# Antibody variants against the S4 RNA-binding domain of a tyrosine–tRNA ligase

Target, the S4 RNA-binding domain of Prochlorococcus marinus tyrosine–tRNA ligase: AKAFYLFSKMEMCSSSSEARRQILGGGVRIDGKKIMDPNLEFHTPDDLIGKILQVGKKKFLRVST

Starting antibody Fv: VH: EVQLVQSGAEVKKPGSSVKVSCKASGYTIADYYLSWVRQAPGQGLEWMGVIFLYLDYINYAQKFQGRVTITADESTSTAYMELSSLRSEDTAVYYCARMDTYDNTYFDYWGQGTLVTVSS VL: NFMLTQPHSVSESPGKTVTISCTRSSGSIKSYPVQWYQQRPGSAPTTVIYENNNRPSGVPDRFSGSIDSSSNSASLTISGLKTEDEADYYCQSDGITNSNDVFGGGTKLTVL

Modelled complex:
Amino acid sequence: AKAFYLFSKMEMCSSSSEARRQILGGGVRIDGKKIMDPNLEFHTPDDLIGKILQVGKKKFLRVST
Amino acid sequence: EVQLVQSGAEVKKPGSSVKVSCKASGYTIADYYLSWVRQAPGQGLEWMGVIFLYLDYINYAQKFQGRVTITADESTSTAYMELSSLRSEDTAVYYCARMDTYDNTYFDYWGQGTLVTVSS
Amino acid sequence: NFMLTQPHSVSESPGKTVTISCTRSSGSIKSYPVQWYQQRPGSAPTTVIYENNNRPSGVPDRFSGSIDSSSNSASLTISGLKTEDEADYYCQSDGITNSNDVFGGGTKLTVL
Repeated sequence: AKAFYLFSKMEMCSSSSEARRQILGGGVRIDGKKIMDPNLEFHTPDDLIGKILQVGKKKFLRVST
Repeated sequence: EVQLVQSGAEVKKPGSSVKVSCKASGYTIADYYLSWVRQAPGQGLEWMGVIFLYLDYINYAQKFQGRVTITADESTSTAYMELSSLRSEDTAVYYCARMDTYDNTYFDYWGQGTLVTVSS
Repeated sequence: NFMLTQPHSVSESPGKTVTISCTRSSGSIKSYPVQWYQQRPGSAPTTVIYENNNRPSGVPDRFSGSIDSSSNSASLTISGLKTEDEADYYCQSDGITNSNDVFGGGTKLTVL
């Protein structure tokens, strides 16, 4: 699944379009590290379990099973 | 002024454990990712793990999983890294380093390093 | 997992320009930001470039960074070399499937 889709699906962003804009604008982090490619793919659904998703300075989500 | 001050050098025997401290001042330790990075003599930097107290998040490099424990005590503003079952290849300088996750994405402050020597 | 490969050493004369490469073995160099750290003997590393091409406050503008998608690499460029630039330099980046901050092997810069 692509990063822009996952951030929208997990309600970190209000839409896929917002997710793309936030990723391209440097507003999205995983475990504190920016991701820059909205089309970045996760090879298994488990790639994110236990990680911290972040949008902007104050919106955090810890991914659980 | 942000500072990270680490505990002093240690000499350890194989099979024992070491616990290195990193006292933070000038900021709230819970609000930032804090990583441990080591450097064996003549070698490069190797990331060991991270703590982010705000969300009770701890993560370890797979190489150290099962041997490393990272903790922090907000009341004393001090983080700890404990490495068990020491071997000679664990001889290294151990650093704590803070990650800026609000404005930038880099290790903006480093401790002075702690030399741990593992000798038979 | 991926690796970041740097030349073991580079050298150049004062006043000249040097470029240190950092090649990513898998995944795209553009997907995660690249940092560069300087380490002088006996000291902790300090950041000279973050997020591919930005300088922390206090780092001179003769330090610059770039990435090149075609070679899947990052570069640190130091112009107007000074003897104080003699140090080890490490690139660093990240990946999704490993939670490690990955460092390059380091490059020793000698200013002759």

The site combines strands bearing target Arg29, Ile52, Phe60 and Arg62 with a loop running from Asp31 through Lys33 and Lys34 to Met36. Initially, CDR-H2 covers target Ile52 and Phe60, CDR-H3 lies along Arg29, and the light chain meets the loop. Antibody residues are always labelled heavy or light and are numbered sequentially along each chain; all others belong to the target.

All structures and binding changes are computed, not measured in the laboratory. Each design makes one or two swaps in the template, the best variant so far.

## The rim and CDR-H3

When arginine in place of heavy Tyr54 and glutamine in place of light Asn100 are introduced into the starting antibody, predicted binding is greatly improved. The arginine gives up the tyrosine's contact with target Phe60, and the glutamine only grazes Lys33. Elsewhere, heavy Tyr102 settles onto Phe60 and light Ser99 onto Asp31. The benefit may therefore be indirect, and neither swap can be credited alone. This design becomes the template.

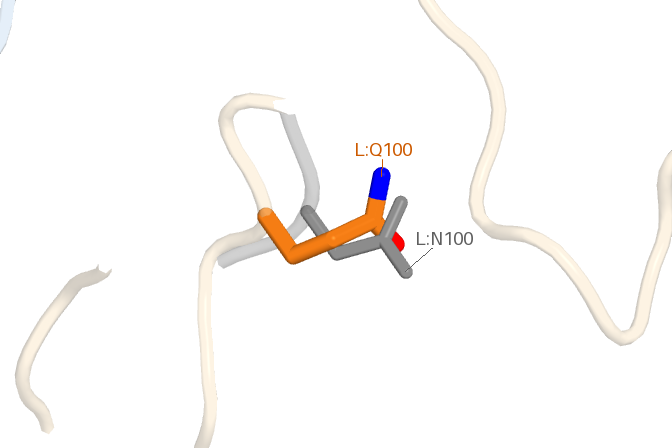
Glutamine (orange) in place of light Asn100 (gray), with no target residue (blue in other close-ups) near enough to be drawn. In every panel, a dashed line is a polar contact in that particular model; the discussion ignores those that don't recur across predictions.

Modelled binding improves with lysine in place of heavy Asn104 and threonine in place of light Asn52. The lysine keeps a backbone hydrogen bond to target Arg29, while light position 52 stays off the target. Heavy Asp103 gains a backbone bond to Arg29, but salt bridges to Lys57 and Lys33 are lost, so the contacts offer no clear explanation. Both swaps are carried forward.

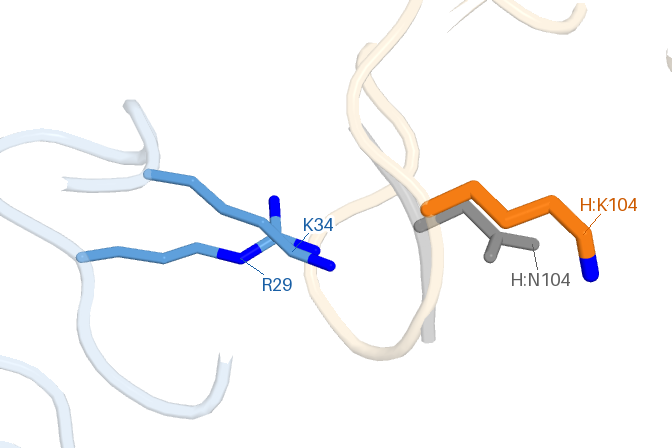
Lysine in place of heavy Asn104, with target Arg29 and Lys34.

Tryptophan in place of heavy Tyr102, with aspartate in place of heavy Thr105, yields a much looser predicted binder. The tyrosine rests against target Lys57 and Phe60, whereas tryptophan keeps only Lys57. The aspartate adds contact with Lys33 and a hydrogen bond to the Lys34 backbone. Lost aromatic packing is a plausible cause, although the new charge may also contribute. The template is unchanged.

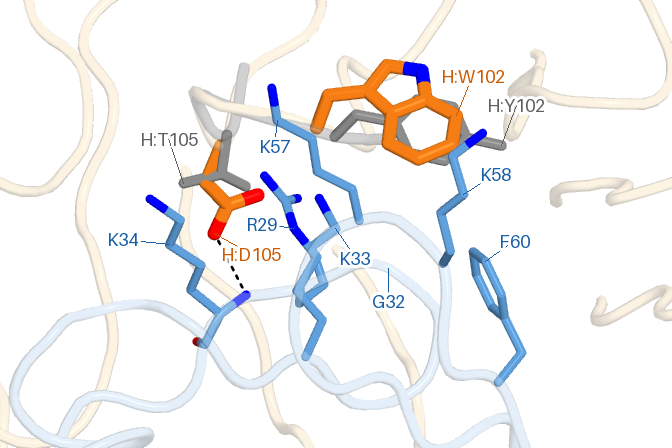
Tryptophan in place of heavy Tyr102 and aspartate in place of heavy Thr105, with target Lys33, Lys34, Lys57 and Phe60.

When glutamate in place of heavy Tyr102 is introduced alone, computed binding is greatly weakened, and the swap is dropped. Glutamate leaves target Phe60 and merely brushes Arg29 and Lys57, forming no salt bridge. Despite the nearby positive charges, this spot appears to need a ring's packing surface more than an acid.

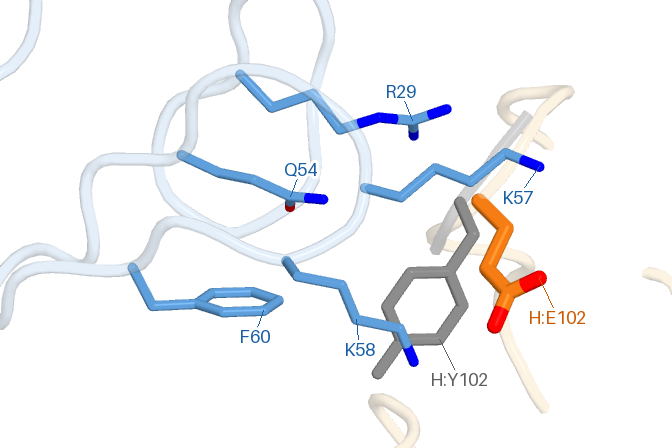
Glutamate in place of heavy Tyr102, with target Arg29, Lys57 and Phe60.

Predicted binding deteriorates with asparagine in place of heavy Asp56 and tyrosine in place of heavy Asp103. The asparagine preserves the backbone bond to target Arg62. The tyrosine leans on Lys57 but forfeits backbone bonds to Arg29 and Lys34, and heavy Asp100 and heavy Lys104 lose theirs to Arg29. This suggests a displaced CDR-H3, though the swaps are not separated. Neither is kept.

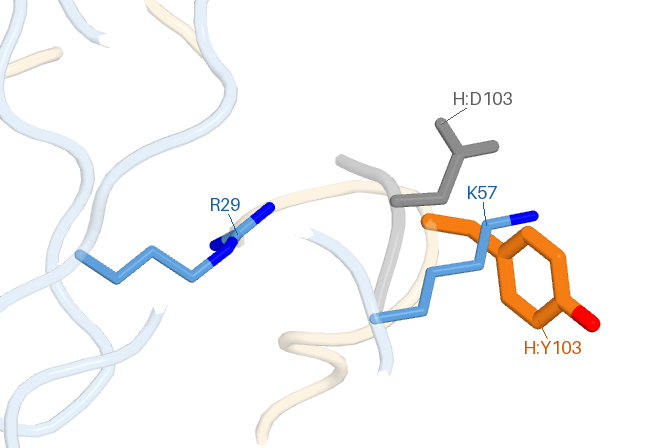
Tyrosine in place of heavy Asp103, with target Arg29 and Lys57.

Glutamate in place of heavy Tyr102, now paired with serine in place of light Asp94, yields a far looser modelled binder. Serine touches target Lys33 as the aspartate does, while glutamate retains Lys57 but again misses Phe60. Given its effect alone, the glutamate could account for the decline, leaving the serine's role uncertain. The template stands.

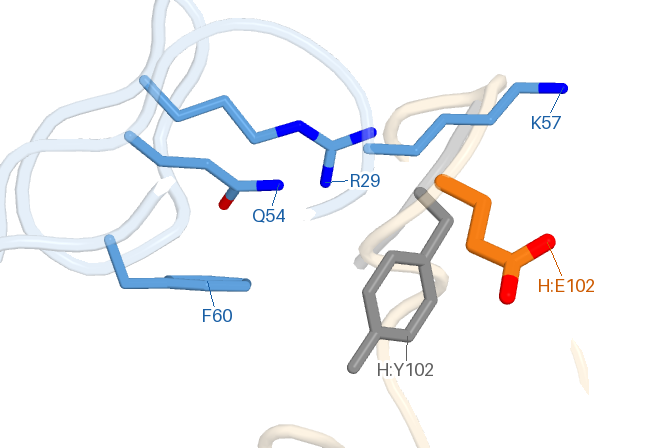
Glutamate in place of heavy Tyr102, with target Arg29, Gln54, Lys57 and Phe60.

## The hydrophobic strand face and neighbouring charges

When tyrosine in place of heavy Leu55 and aspartate in place of light Ser99 enter the template, expected binding is sharply weakened, and both are discarded. The tyrosine reproduces the leucine's contacts with target Ile52, Phe60 and Arg62. Serine hydrogen-bonds to Asp31 and Lys51; aspartate pairs with Lys51 but puts its negative charge beside Asp31. Repulsion there, the tyrosine's bulk, or both may be responsible.

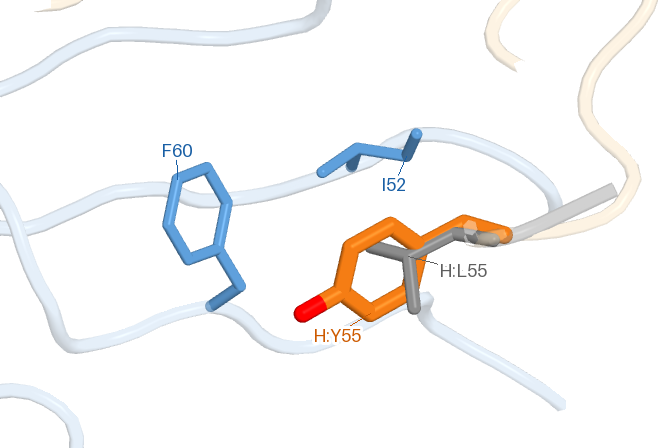
Tyrosine in place of heavy Leu55, with target Ile52 and Phe60.

Computed binding deteriorates with tryptophan in place of light Asp101. A salt bridge to target Lys33 gives way to simple packing, and CDR-H3 loses backbone bonds to Arg29 and Lys34. The lysine seems better served by a compact countercharge than by a large ring, and the aspartate stays.

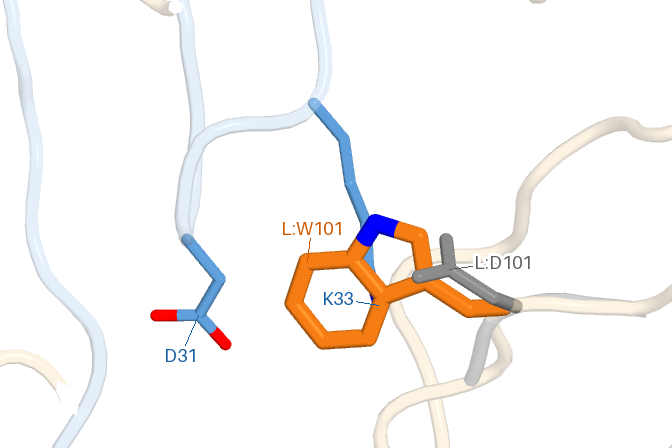
Tryptophan in place of light Asp101, with target Asp31 and Lys33.

Methionine in place of heavy Phe52 yields a much looser predicted binder and is rejected. Phenylalanine lies against target Ile52 and Phe60, whereas methionine finds no lasting contact, and heavy Tyr102 also slips off Phe60. Hydrophobicity alone appears insufficient: the rigid ring probably both covers this patch and supports the surrounding packing.

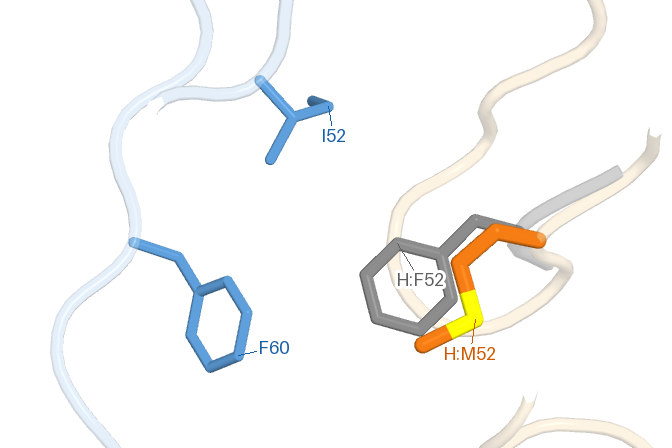
Methionine in place of heavy Phe52, with target Ile52 and Phe60.

## The light chain near target Leu40

When phenylalanine in place of light Tyr32 and tyrosine in place of light Thr97 are introduced, modelled binding is essentially unchanged. Either ring at light position 32 only skims target Met36 and Leu40. The new tyrosine keeps a backbone bond to Lys51, spreads over Leu40, Glu41 and Phe42, and hydrogen-bonds to the Glu41 backbone. The extra contact brings no evident net benefit, and the template is retained.

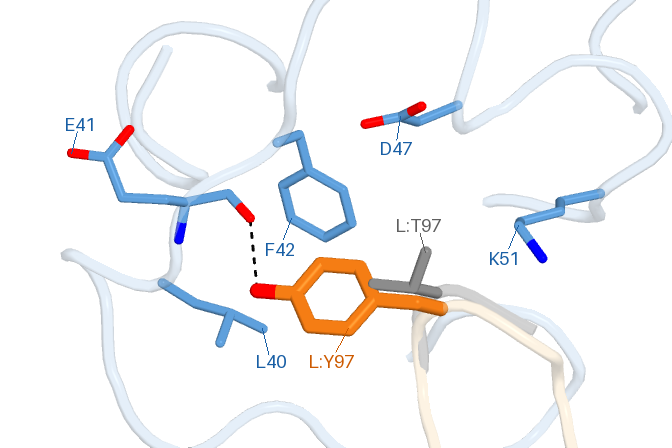
Tyrosine in place of light Thr97, with target Leu40, Glu41, Phe42 and Lys51.

Predicted binding deteriorates with valine in place of light Ile96. Valine still meets target Ile30, Leu40 and Phe42 but no longer reaches Lys33. Being one carbon smaller, it probably fills this largely nonpolar space less completely. Isoleucine remains.

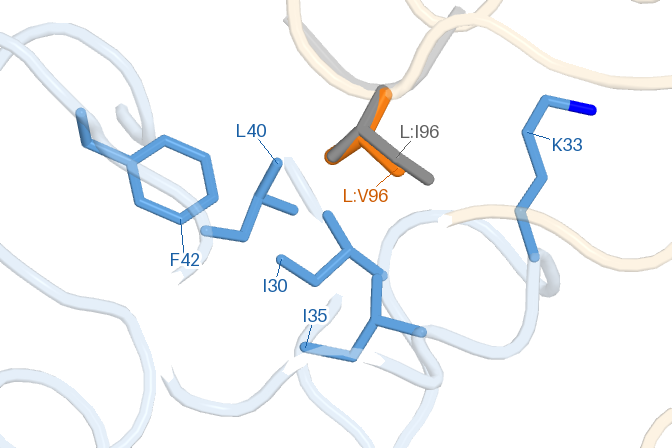
Valine in place of light Ile96, with target Ile30, Lys33, Leu40 and Phe42.

## CDR-H3 and its flanking contacts

Glutamine in place of heavy Thr105 yields a tighter predicted binder, which becomes the template. Threonine contacts target Lys34; glutamine also reaches Lys33 and hydrogen-bonds to the Lys34 backbone. A longer, neutral amide seems well suited to this loop's exposed main chain. The earlier aspartate makes similar contacts, so that design's decline may reflect its charge or the accompanying tryptophan.

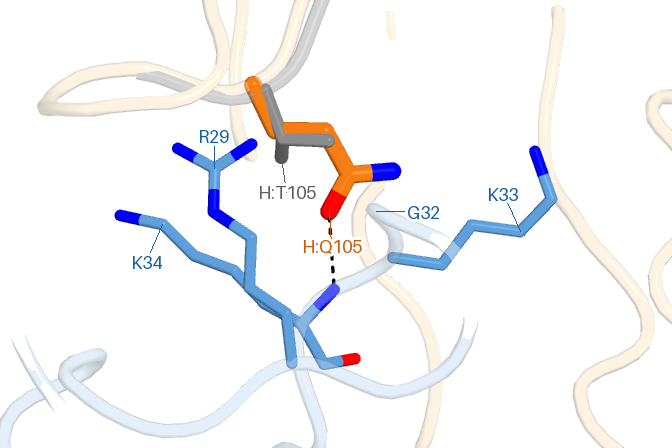
Glutamine in place of heavy Thr105, with target Arg29, Gly32, Lys33 and Lys34.

When aspartate in place of heavy Thr101 and tyrosine in place of heavy Asp103 are introduced, computed binding is greatly weakened. The aspartate trades contact with target Phe60 and a backbone bond to Gln54 for one to Arg29. The tyrosine engages Lys57 and keeps the backbone bond to Lys34, but loses that to Arg29. Heavy Tyr102 also leaves Phe60, so uncovering this ring may contribute. Neither swap is tested alone, and neither is adopted.

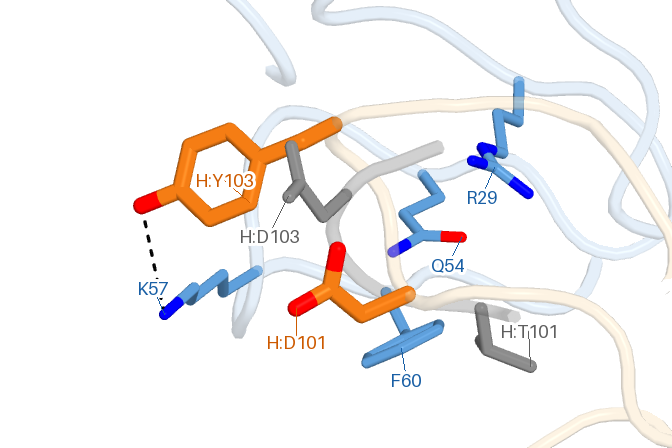
Aspartate in place of heavy Thr101 and tyrosine in place of heavy Asp103, with target Arg29, Gln54, Lys57 and Phe60.

Expected binding remains comparable with arginine in place of light Ser31 and phenylalanine in place of light Tyr32. Both original residues make only glancing contact. Arginine forms a salt bridge with target Asp37, while phenylalanine has no persistent partner. An ion pair at the rim may add little because water competes for both charges. The template is unchanged.

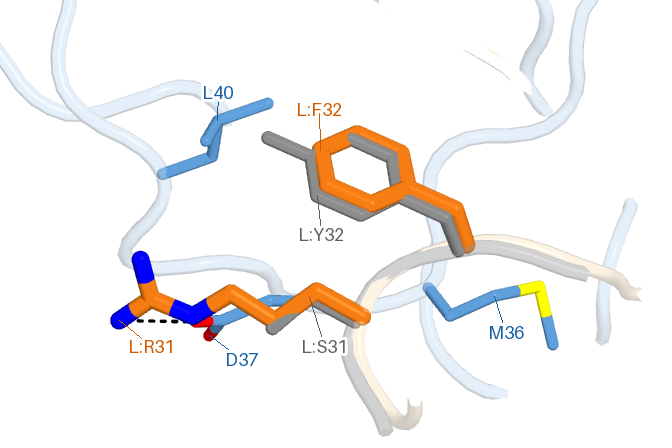
Arginine in place of light Ser31 and phenylalanine in place of light Tyr32, with target Met36, Asp37 and Leu40.

Alanine in place of heavy Leu55, with glutamate in place of heavy Tyr102, yields a far looser modelled binder and is set aside. Alanine keeps target Ile52 and the backbone bond to Arg62, but both positions lose Phe60. Since the glutamate is very costly by itself, the price of shortening the leucine cannot be read from this design.

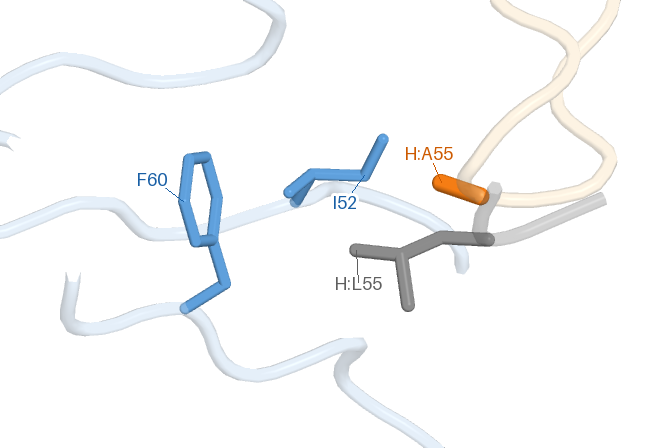
Alanine in place of heavy Leu55, with target Ile52 and Phe60.

## The interface as a whole

The best design carries heavy Arg54, heavy Lys104, heavy Gln105, light Thr52 and light Gln100. It is predicted to bind far better than the starting antibody, with a confidently modelled interface.

Its sequence: VH: EVQLVQSGAEVKKPGSSVKVSCKASGYTIADYYLSWVRQAPGQGLEWMGVIFLRLDYINYAQKFQGRVTITADESTSTAYMELSSLRSEDTAVYYCARMDTYDKQYFDYWGQGTLVTVSS VL: NFMLTQPHSVSESPGKTVTISCTRSSGSIKSYPVQWYQQRPGSAPTTVIYETNNRPSGVPDRFSGSIDSSSNSASLTISGLKTEDEADYYCQSDGITNSQDVFGGGTKLTVL

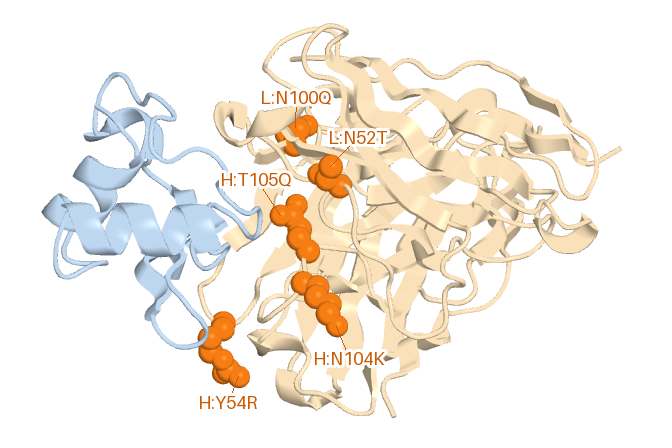
The whole complex, with the target pale blue, the antibody pale orange and side chains that differ from the start as orange spheres.

The predictions favor keeping target Phe60 and Ile52 covered, with phenylalanine at heavy 52 and tyrosine at heavy 102. Heavy Leu55 and heavy Thr101 join this packing, although they are varied only in paired swaps. CDR-H3 fares best with its backbone bonded along target Arg29, as it is with heavy Asp103. Around the target's lysine-bearing loop, the preferences are glutamine at heavy 105 for the Lys34 backbone, aspartate at light 101 for Lys33, isoleucine at light 96, and probably a small neutral hydrogen-bonding residue at light 99.

The predictions argue against methionine at heavy 52, glutamate at heavy 102, tryptophan at light 101, valine at light 96 and, less certainly, tyrosine at heavy 103 or an acid beside target Asp31. Added rim contacts near target Asp37 and Glu41 show no clear advantage, so the central packing and hydrogen bonds take priority.